The binder, a nanobody, covered a patch of strands and loops on a DUF5655 domain-containing protein from Bacillota. In the modelled complex, isoleucines formed a hydrophobic surface on the target, bordered by exposed loop backbone and by a mostly acidic stretch that led into a helix.

Target sequence: MALTRESFREEISKSSTFSNIFNKCSPDLQELLINLAVELSPYSCNEEGYVKNMTETSVRFEKPYLTGRKRQNYCMLTLRPKQKYIIVDVRTDGRPISSEILIPKNLGNRYNGGFEWHCFIIEDEREIEEAVRLVSKFYKG

Starting nanobody sequence: QLQLVESGGGLVQAGGSMRLSCAASRNVNRDPVGWHRQAPGKQRELVAKIRYEWINYADSVKGRFTISRDNTKNTVYLQMNSLKVEDTAVYYCAAYVTSEKRWYWGQGTQVTVSS

Predicted structure:
Amino acid sequence: MALTRESFREEISKSSTFSNIFNKCSPDLQELLINLAVELSPYSCNEEGYVKNMTETSVRFEKPYLTGRKRQNYCMLTLRPKQKYIIVDVRTDGRPISSEILIPKNLGNRYNGGFEWHCFIIEDEREIEEAVRLVSKFYKG
Amino acid sequence: QLQLVESGGGLVQAGGSMRLSCAASRNVNRDPVGWHRQAPGKQRELVAKIRYEWINYADSVKGRFTISRDNTKNTVYLQMNSLKVEDTAVYYCAAYVTSEKRWYWGQGTQVTVSS
Repeated sequence: MALTRESFREEISKSSTFSNIFNKCSPDLQELLINLAVELSPYSCNEEGYVKNMTETSVRFEKPYLTGRKRQNYCMLTLRPKQKYIIVDVRTDGRPISSEILIPKNLGNRYNGGFEWHCFIIEDEREIEEAVRLVSKFYKG
Repeated sequence: QLQLVESGGGLVQAGGSMRLSCAASRNVNRDPVGWHRQAPGKQRELVAKIRYEWINYADSVKGRFTISRDNTKNTVYLQMNSLKVEDTAVYYCAAYVTSEKRWYWGQGTQVTVSS
């Protein structure tokens, strides 16, 4: 089932840990997360829904595994209520990532299971399209 | 309605140092701001960009140049060390104002590195 704004809000409400930080966010930051997650949902295979992939601060998105393996975490959205932005982490595995308006930072291969990851921030709805363009490249591969 | 004014350029000997400043007419703390340069006969290239604590550098300047900002002065700096003749260019400050989906550019400041 495709993720909608309403269904994602329901997923958040079912997560006792993630709902705490979500409810501390400004309305604008809440909407930013929801809209970003909905736009990213085509690049996600969170088969059991999003609750099991919600932490105290973050929502994880999974991608198809290489042959013979389970799904793998490849993108993470972390709320920063005081700073009023979202940190977007994406598993890049050595592939290049660049943007004219976003600033990816290389996290190296010591992060999250020894795989190379990059992160960047978004704080405005106008940045979602570019964020999705960057993240979606790493969903297949 | 954003104005960017570069300063600090000039003539410097190879191996020397120079600091460029980019003063913004209003707060751009949340927007990507960077330095680009254009040498005679070459295309304009990114040198460095910063947003909050997130920074990118061109490979050709890594380890020699440092971008930083002073949010209380709405100013972004480019500290250039170990300068080479090939760093000679007009340096432009540029900001991408996210709310407007628009780039703003300064008029540029000349940096000339003599051997």

Residues are numbered sequentially along each chain, not by an antibody scheme. All structures and outcomes here are computed predictions, and none has been tested experimentally.

## Step 1: W54Y

Binder Trp54, in CDR2, lay against the target's Ile103, Lys105, Cys119 and Ile121. When W54Y was made, predicted binding went up sharply, and the variant became the running best.

Tyr54 kept those neighbours and also reached target Phe120, while binder Arg30 gained a hydrogen bond to the backbone of target Gln83. The smaller ring probably fitted this largely hydrophobic strand surface better.

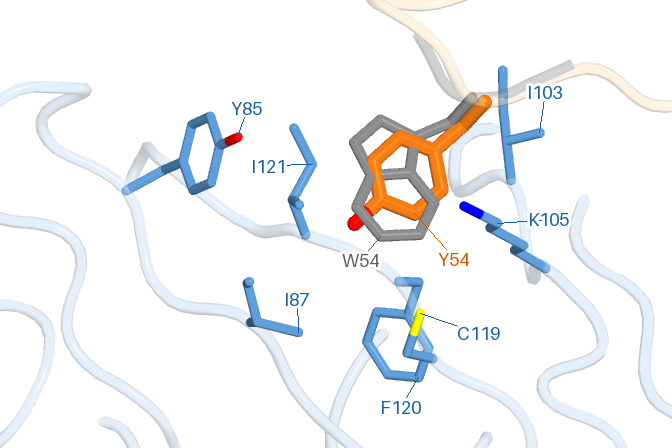
W54Y among target Ile103, Lys105, Cys119, Phe120 and Ile121, with the old side chain gray, the new one orange and target residues blue. Each close-up shows one of several predicted models, with close polar atoms joined by dashes; the text follows the consensus of the predictions, so the two can differ.

## Step 2: T98Y

Binder Thr98, in CDR3, rested against Glu127 in the target's helix. Relative to the running best, T98Y seemed to strongly disfavor complex formation in the model, and it was dropped.

No reliable binding geometry emerged. A likely explanation is that there was too little room beside the helix for an aromatic ring.

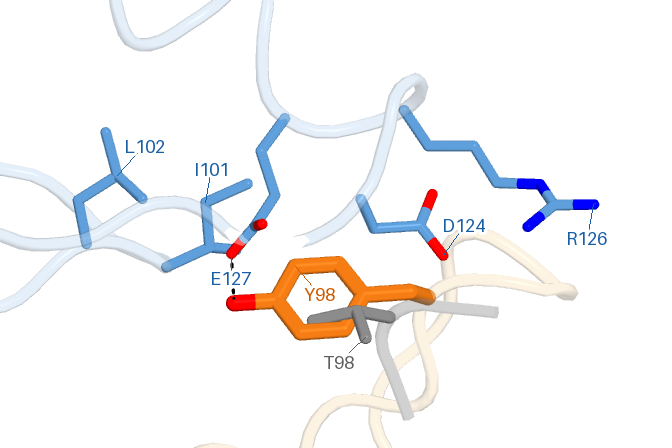
T98Y with target Ile101, Leu102, Asp124, Arg126 and Glu127.

## Step 3: K101R

Binder Lys101, in CDR3, touched target Arg126. K101R yielded a binder predicted to grip the target about as firmly as the running best, so lysine stayed.

Arg101 also lay against Arg126, bringing two positive charges close together. The exchange preserved both charge and contact, which may be why it mattered so little.

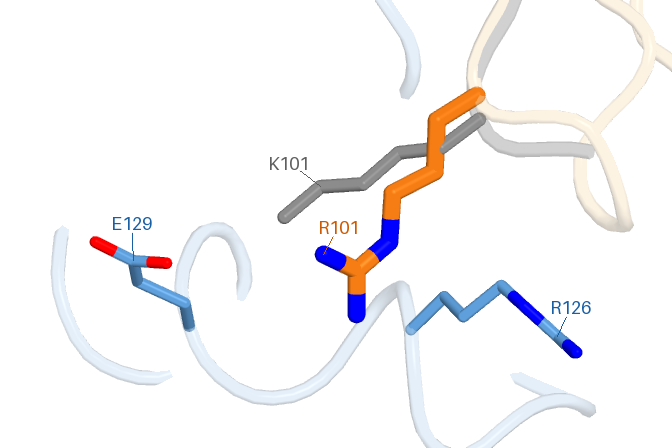
K101R with target Arg126 and Glu129.

## Step 4: W103F

Binder Trp103, in CDR3, leaned on target Glu100. When binding was computed for the W103F variant, it was about as strong as for the running best, and the mutation was not kept.

Phe103 lay against target Ile101 instead. The smaller ring appeared to trade one loop contact for another of similar value.

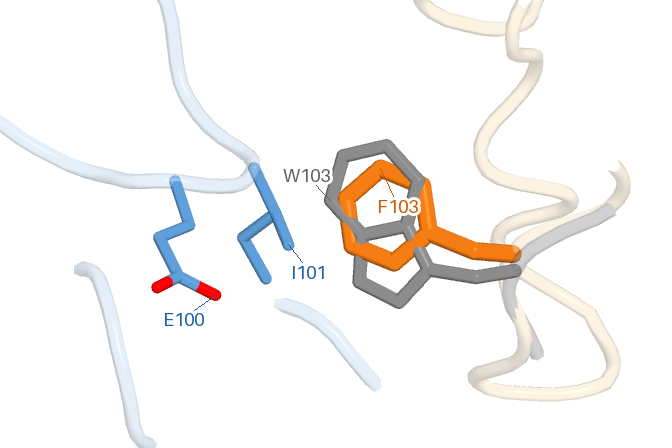
W103F with target Glu100 and Ile101.

## Step 5: Y54L

Binder Tyr54 sat on the target's Ile103, Lys105, Cys119, Phe120 and Ile121. In the Y54L variant, the predicted association with the target was far weaker than in the running best, so tyrosine remained.

The nanobody could not be placed with confidence. Hydrophobicity alone was apparently not enough here: branched leucine lacks the reach and flat face that tyrosine and tryptophan share.

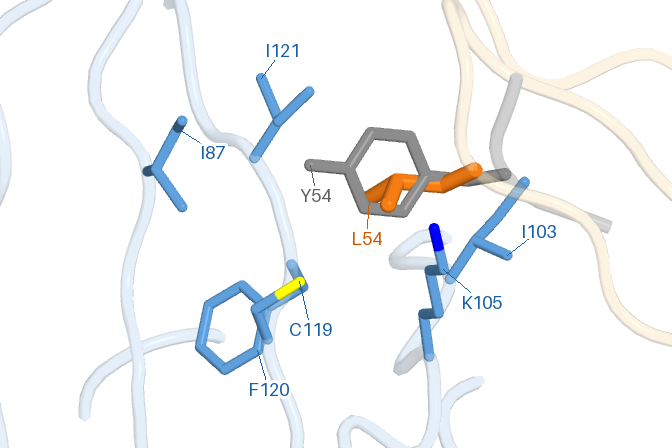
Y54L with target Ile103, Lys105, Cys119, Phe120 and Ile121.

## Step 6: R30H, K49R and E53G

Binder Arg30 formed a salt bridge with target Glu123 and a hydrogen bond to the Gln83 backbone. Binder Lys49 hydrogen-bonded to the backbone of target Ser99 and Leu102 and touched Ile103, while binder Glu53 only grazed target Tyr85. What R30H, K49R and E53G together did to predicted binding was weaken it greatly, and all were discarded.

The variant had no dependable pose. Histidine might have lost the salt bridge, arginine might have fitted poorly against the backbone that held lysine, or glycine might have loosened CDR2. This step could not separate those possibilities.

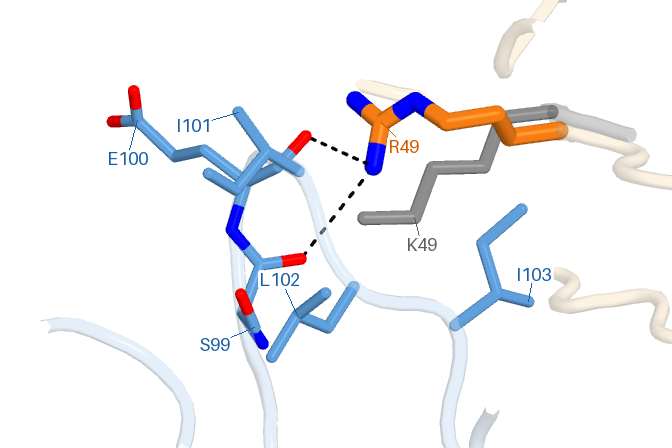
K49R with the target loop from Ser99 to Ile103.

## Step 7: Y54R

Binder Tyr54 covered the target's hydrophobic patch around Ile103 and Ile121 and touched Lys105. With Y54R, modelled binding went down steeply, and the running best was unchanged.

No convincing complex formed in the model. Arginine would probably have placed a charge on nonpolar surface, next to the already positive Lys105. Like leucine, it also removed the aromatic ring.

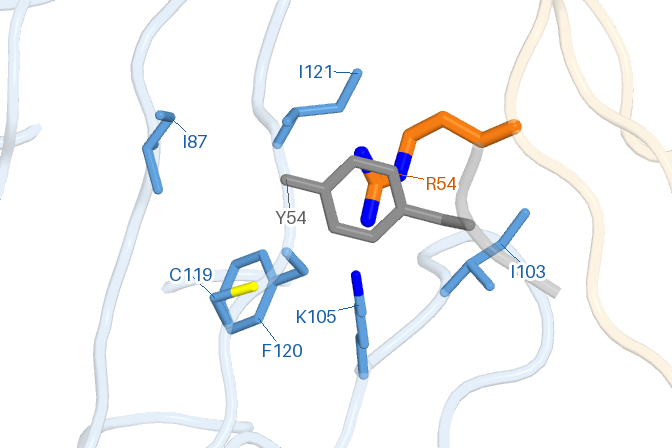
Y54R with target Ile103, Lys105, Cys119, Phe120 and Ile121.

## Step 8: R30K

Binder Arg30, in CDR1, linked the target's Glu123 side chain and Gln83 backbone. Relative to the running best, R30K was predicted to disfavor complex formation, and it was not kept.

Lys30 still touched Glu123 but made neither the salt bridge nor the backbone hydrogen bond. Positive charge alone thus seemed insufficient. Arginine's broad guanidinium group can engage separate partners more readily than lysine's single amino group.

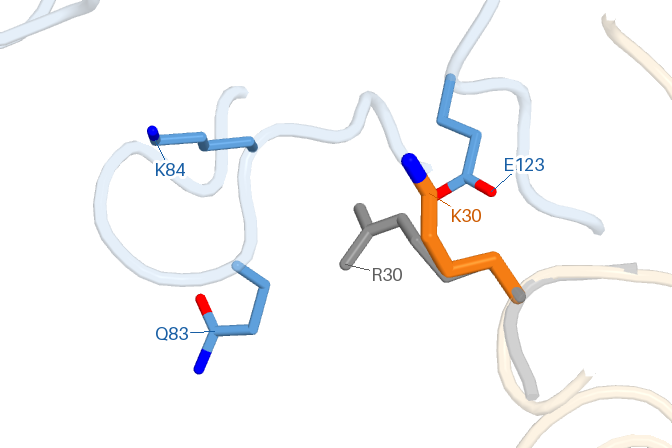
R30K with target Gln83, Lys84 and Glu123.

## Step 9: W103K

Binder Trp103 lay against Glu100 in the target's loop. W103K yielded a binder expected to grip the target far less firmly than the running best, so tryptophan stayed.

The variant's position on the target was uncertain. Lysine could in principle have paired with Glu100, but a nearby opposite charge does not guarantee a useful salt bridge. Since phenylalanine was tolerated, this position probably depended on a ring, or at least on nonpolar bulk.

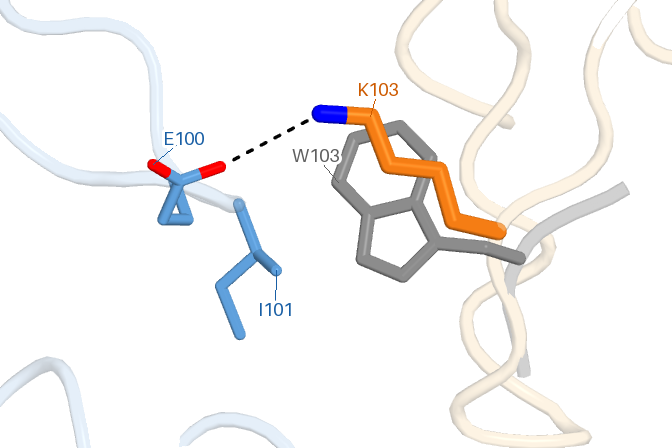
W103K with target Glu100 and Ile101.

## Step 10: P32L, Y52H and K101R

Binder Pro32 only brushed target Ile101 and Ile103. Binder Tyr52 touched target Tyr85 and Ile121 and hydrogen-bonded to Glu123, and binder Lys101 met target Arg126. Assessed in the model, the variant with P32L, Y52H and K101R bound more strongly than the running best and replaced it.

Leu32 settled against both Ile101 and Ile103, while His52 and Arg101 kept their predecessors' contacts, with His52 also lying against Glu123. Binder Glu53 gained a hydrogen bond to target Tyr85, and binder Arg51 lost contact with target Ile121. K101R alone had changed little, so the gain plausibly came from fuller hydrophobic packing by Leu32, the compact ring of His52, or both.

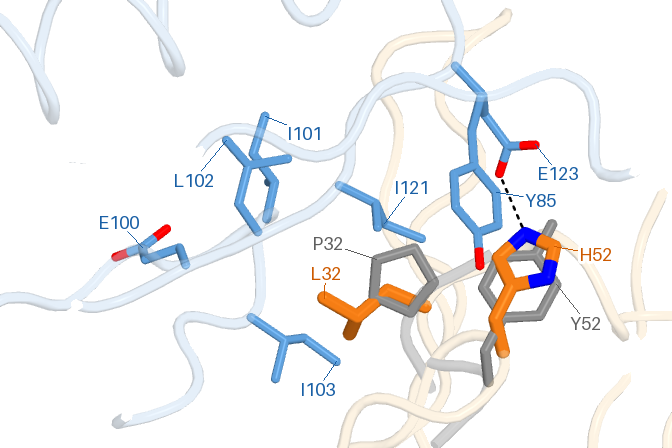
Y52H and P32L with target Tyr85, Ile101, Ile103, Ile121 and Glu123.

## Step 11: T98A

Binder Thr98 now touched target Asp124 and Glu127 and hydrogen-bonded to the latter. In the T98A variant, the computed association was stronger than in the running best, and the mutation was carried forward.

Ala98 kept both neighbours without the hydrogen bond, so the contacts alone did not explain the gain. Given the result with tyrosine, a tight space may have favored a small side chain. A hydrogen bond can also fail to repay the cost of stripping water from its partners.

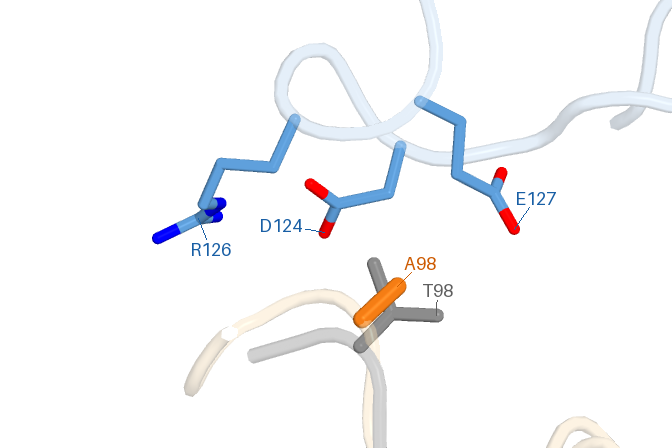
T98A with target Asp124, Arg126 and Glu127.

## Step 12: V97I

Binder Val97, in CDR3, had no lasting contact with the target. V97I left predicted binding essentially as it was, and valine was retained.

Ile97 did not engage the target either, so its extra carbon presumably had little to offer. Binder Leu32 lost a contact it had by then made with target Leu102, at no evident cost.

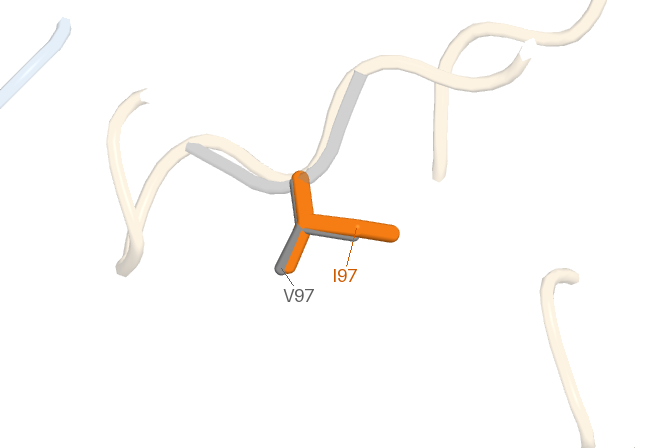
V97I, with no target residue close enough to be drawn.

## Step 13: W103F

In the running best at this point, binder Trp103 only skimmed target Glu100 and Ile101. When W103F was made in this background, modelled binding stayed about level, and the mutation was not adopted.

Phe103 rested on Ile101, as in step 4. Similar results in two backgrounds suggested that either ring could serve.

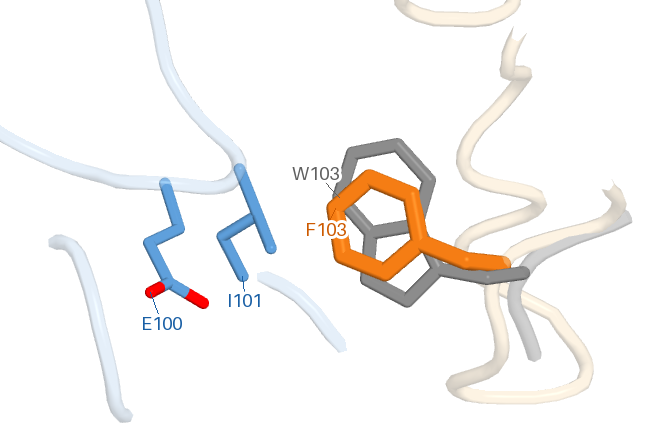
W103F with target Glu100 and Ile101.

## Step 14: R101E

Binder Arg101 lay against target Arg126. Relative to the running best, R101E seemed to leave predicted complex formation largely unaffected, so arginine stayed.

Glu101 touched Arg126 but formed no salt bridge. Replacing a like charge with an opposite one might have been expected to help, yet lysine, arginine and glutamate all fared similarly, perhaps because water screened the charges.

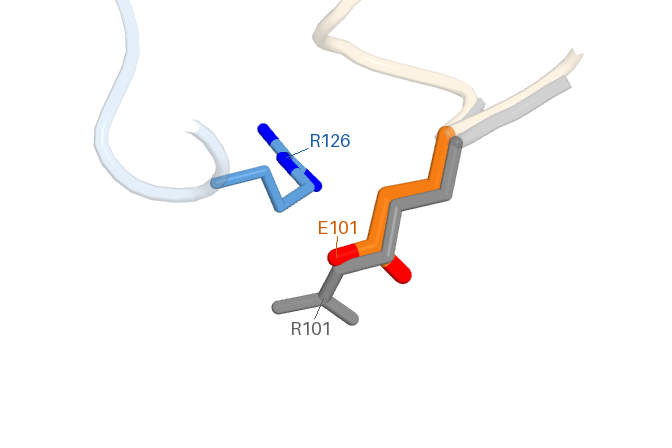
R101E with target Arg126.

## Step 15: I50L, N56S and A98G

Binder Ile50 grazed target Ile103, binder Asn56 pressed against that same residue, and binder Ala98 sat against target Asp124 and Glu127. I50L, N56S and A98G yielded a binder predicted to grip far less firmly than the running best, and they were dropped.

Leu50 remained marginal, Ser56 scarcely reached Ile103, and Gly98 only brushed Asp124, Arg126 and Glu127. Binder Leu32 also lost its contact with target Leu102. Thinner packing at two sites, perhaps with added flexibility from glycine, could explain the loss, but no single mutation could be blamed.

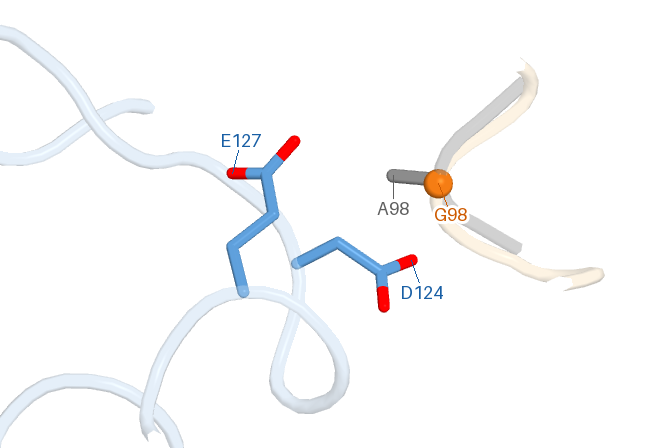
A98G with target Asp124 and Glu127.

## Step 16: L32E, H52Y and A98T

Binder Leu32 covered target Ile101, Leu102 and Ile103. Binder His52 touched target Tyr85 and Ile121 and hydrogen-bonded to Glu123, while binder Ala98 met target Asp124 and Glu127. The variant with L32E, H52Y and A98T was computed to bind much less strongly than the running best and was discarded.

It gave no trustworthy pose. Two of the mutations restored earlier residues, so this sequence differed from the step 3 variant, which did have a pose, only by glutamate in place of proline at position 32. That pointed to Glu32, probably because burying a carboxylate against hydrophobic side chains is costly.

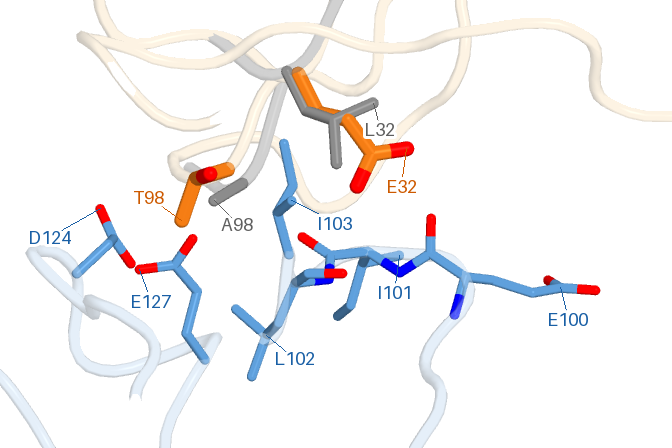
A98T and L32E, laid onto the earlier design's pose, with target Ile101, Leu102, Ile103, Asp124 and Glu127.

## The final design

The best design overall came from step 11. It carried P32L, Y52H, W54Y, T98A and K101R, had a confidently modelled interface, and was predicted to bind far better than the starting nanobody.

Final sequence: QLQLVESGGGLVQAGGSMRLSCAASRNVNRDLVGWHRQAPGKQRELVAKIRHEYINYADSVKGRFTISRDNTKNTVYLQMNSLKVEDTAVYYCAAYVASERRWYWGQGTQVTVSS

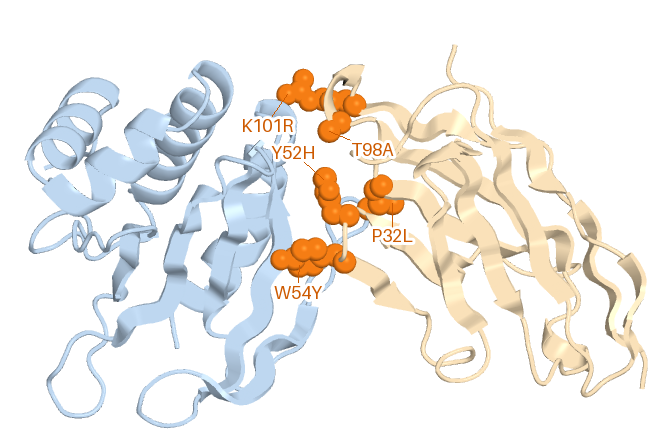
The whole final complex, with the target pale blue, the binder pale orange and the side chains that differ from the start as orange spheres.

## What this target wants from a binder

The predictions favored well-fitted cover for the target's hydrophobic surface. At binder position 54, over target Ile103 and Ile121, that meant an aromatic ring, preferably tyrosine. Binder Leu32, on the target loop from Ile101 to Ile103, and His52, beside target Tyr85 and Glu123, were favored in combination.

Polar contacts surrounded this core. Arginine was preferred to lysine at binder position 30, where it reached both target Glu123 and nearby backbone. Binder Lys49 held the target's loop backbone, Arg51 paired with target Glu123 and Glu127, and Asn56 lay on target Ile103, although none of these was varied alone.

In CDR3, the predictions favored a small alanine at position 98 and either tryptophan or phenylalanine at 103, while 101 accepted either charge and 97 took valine or isoleucine. They argued against charged side chains at 32, 54 and 103, leucine at 54, a bulky ring at 98, and the combined changes that thinned the packing at 56 and 98.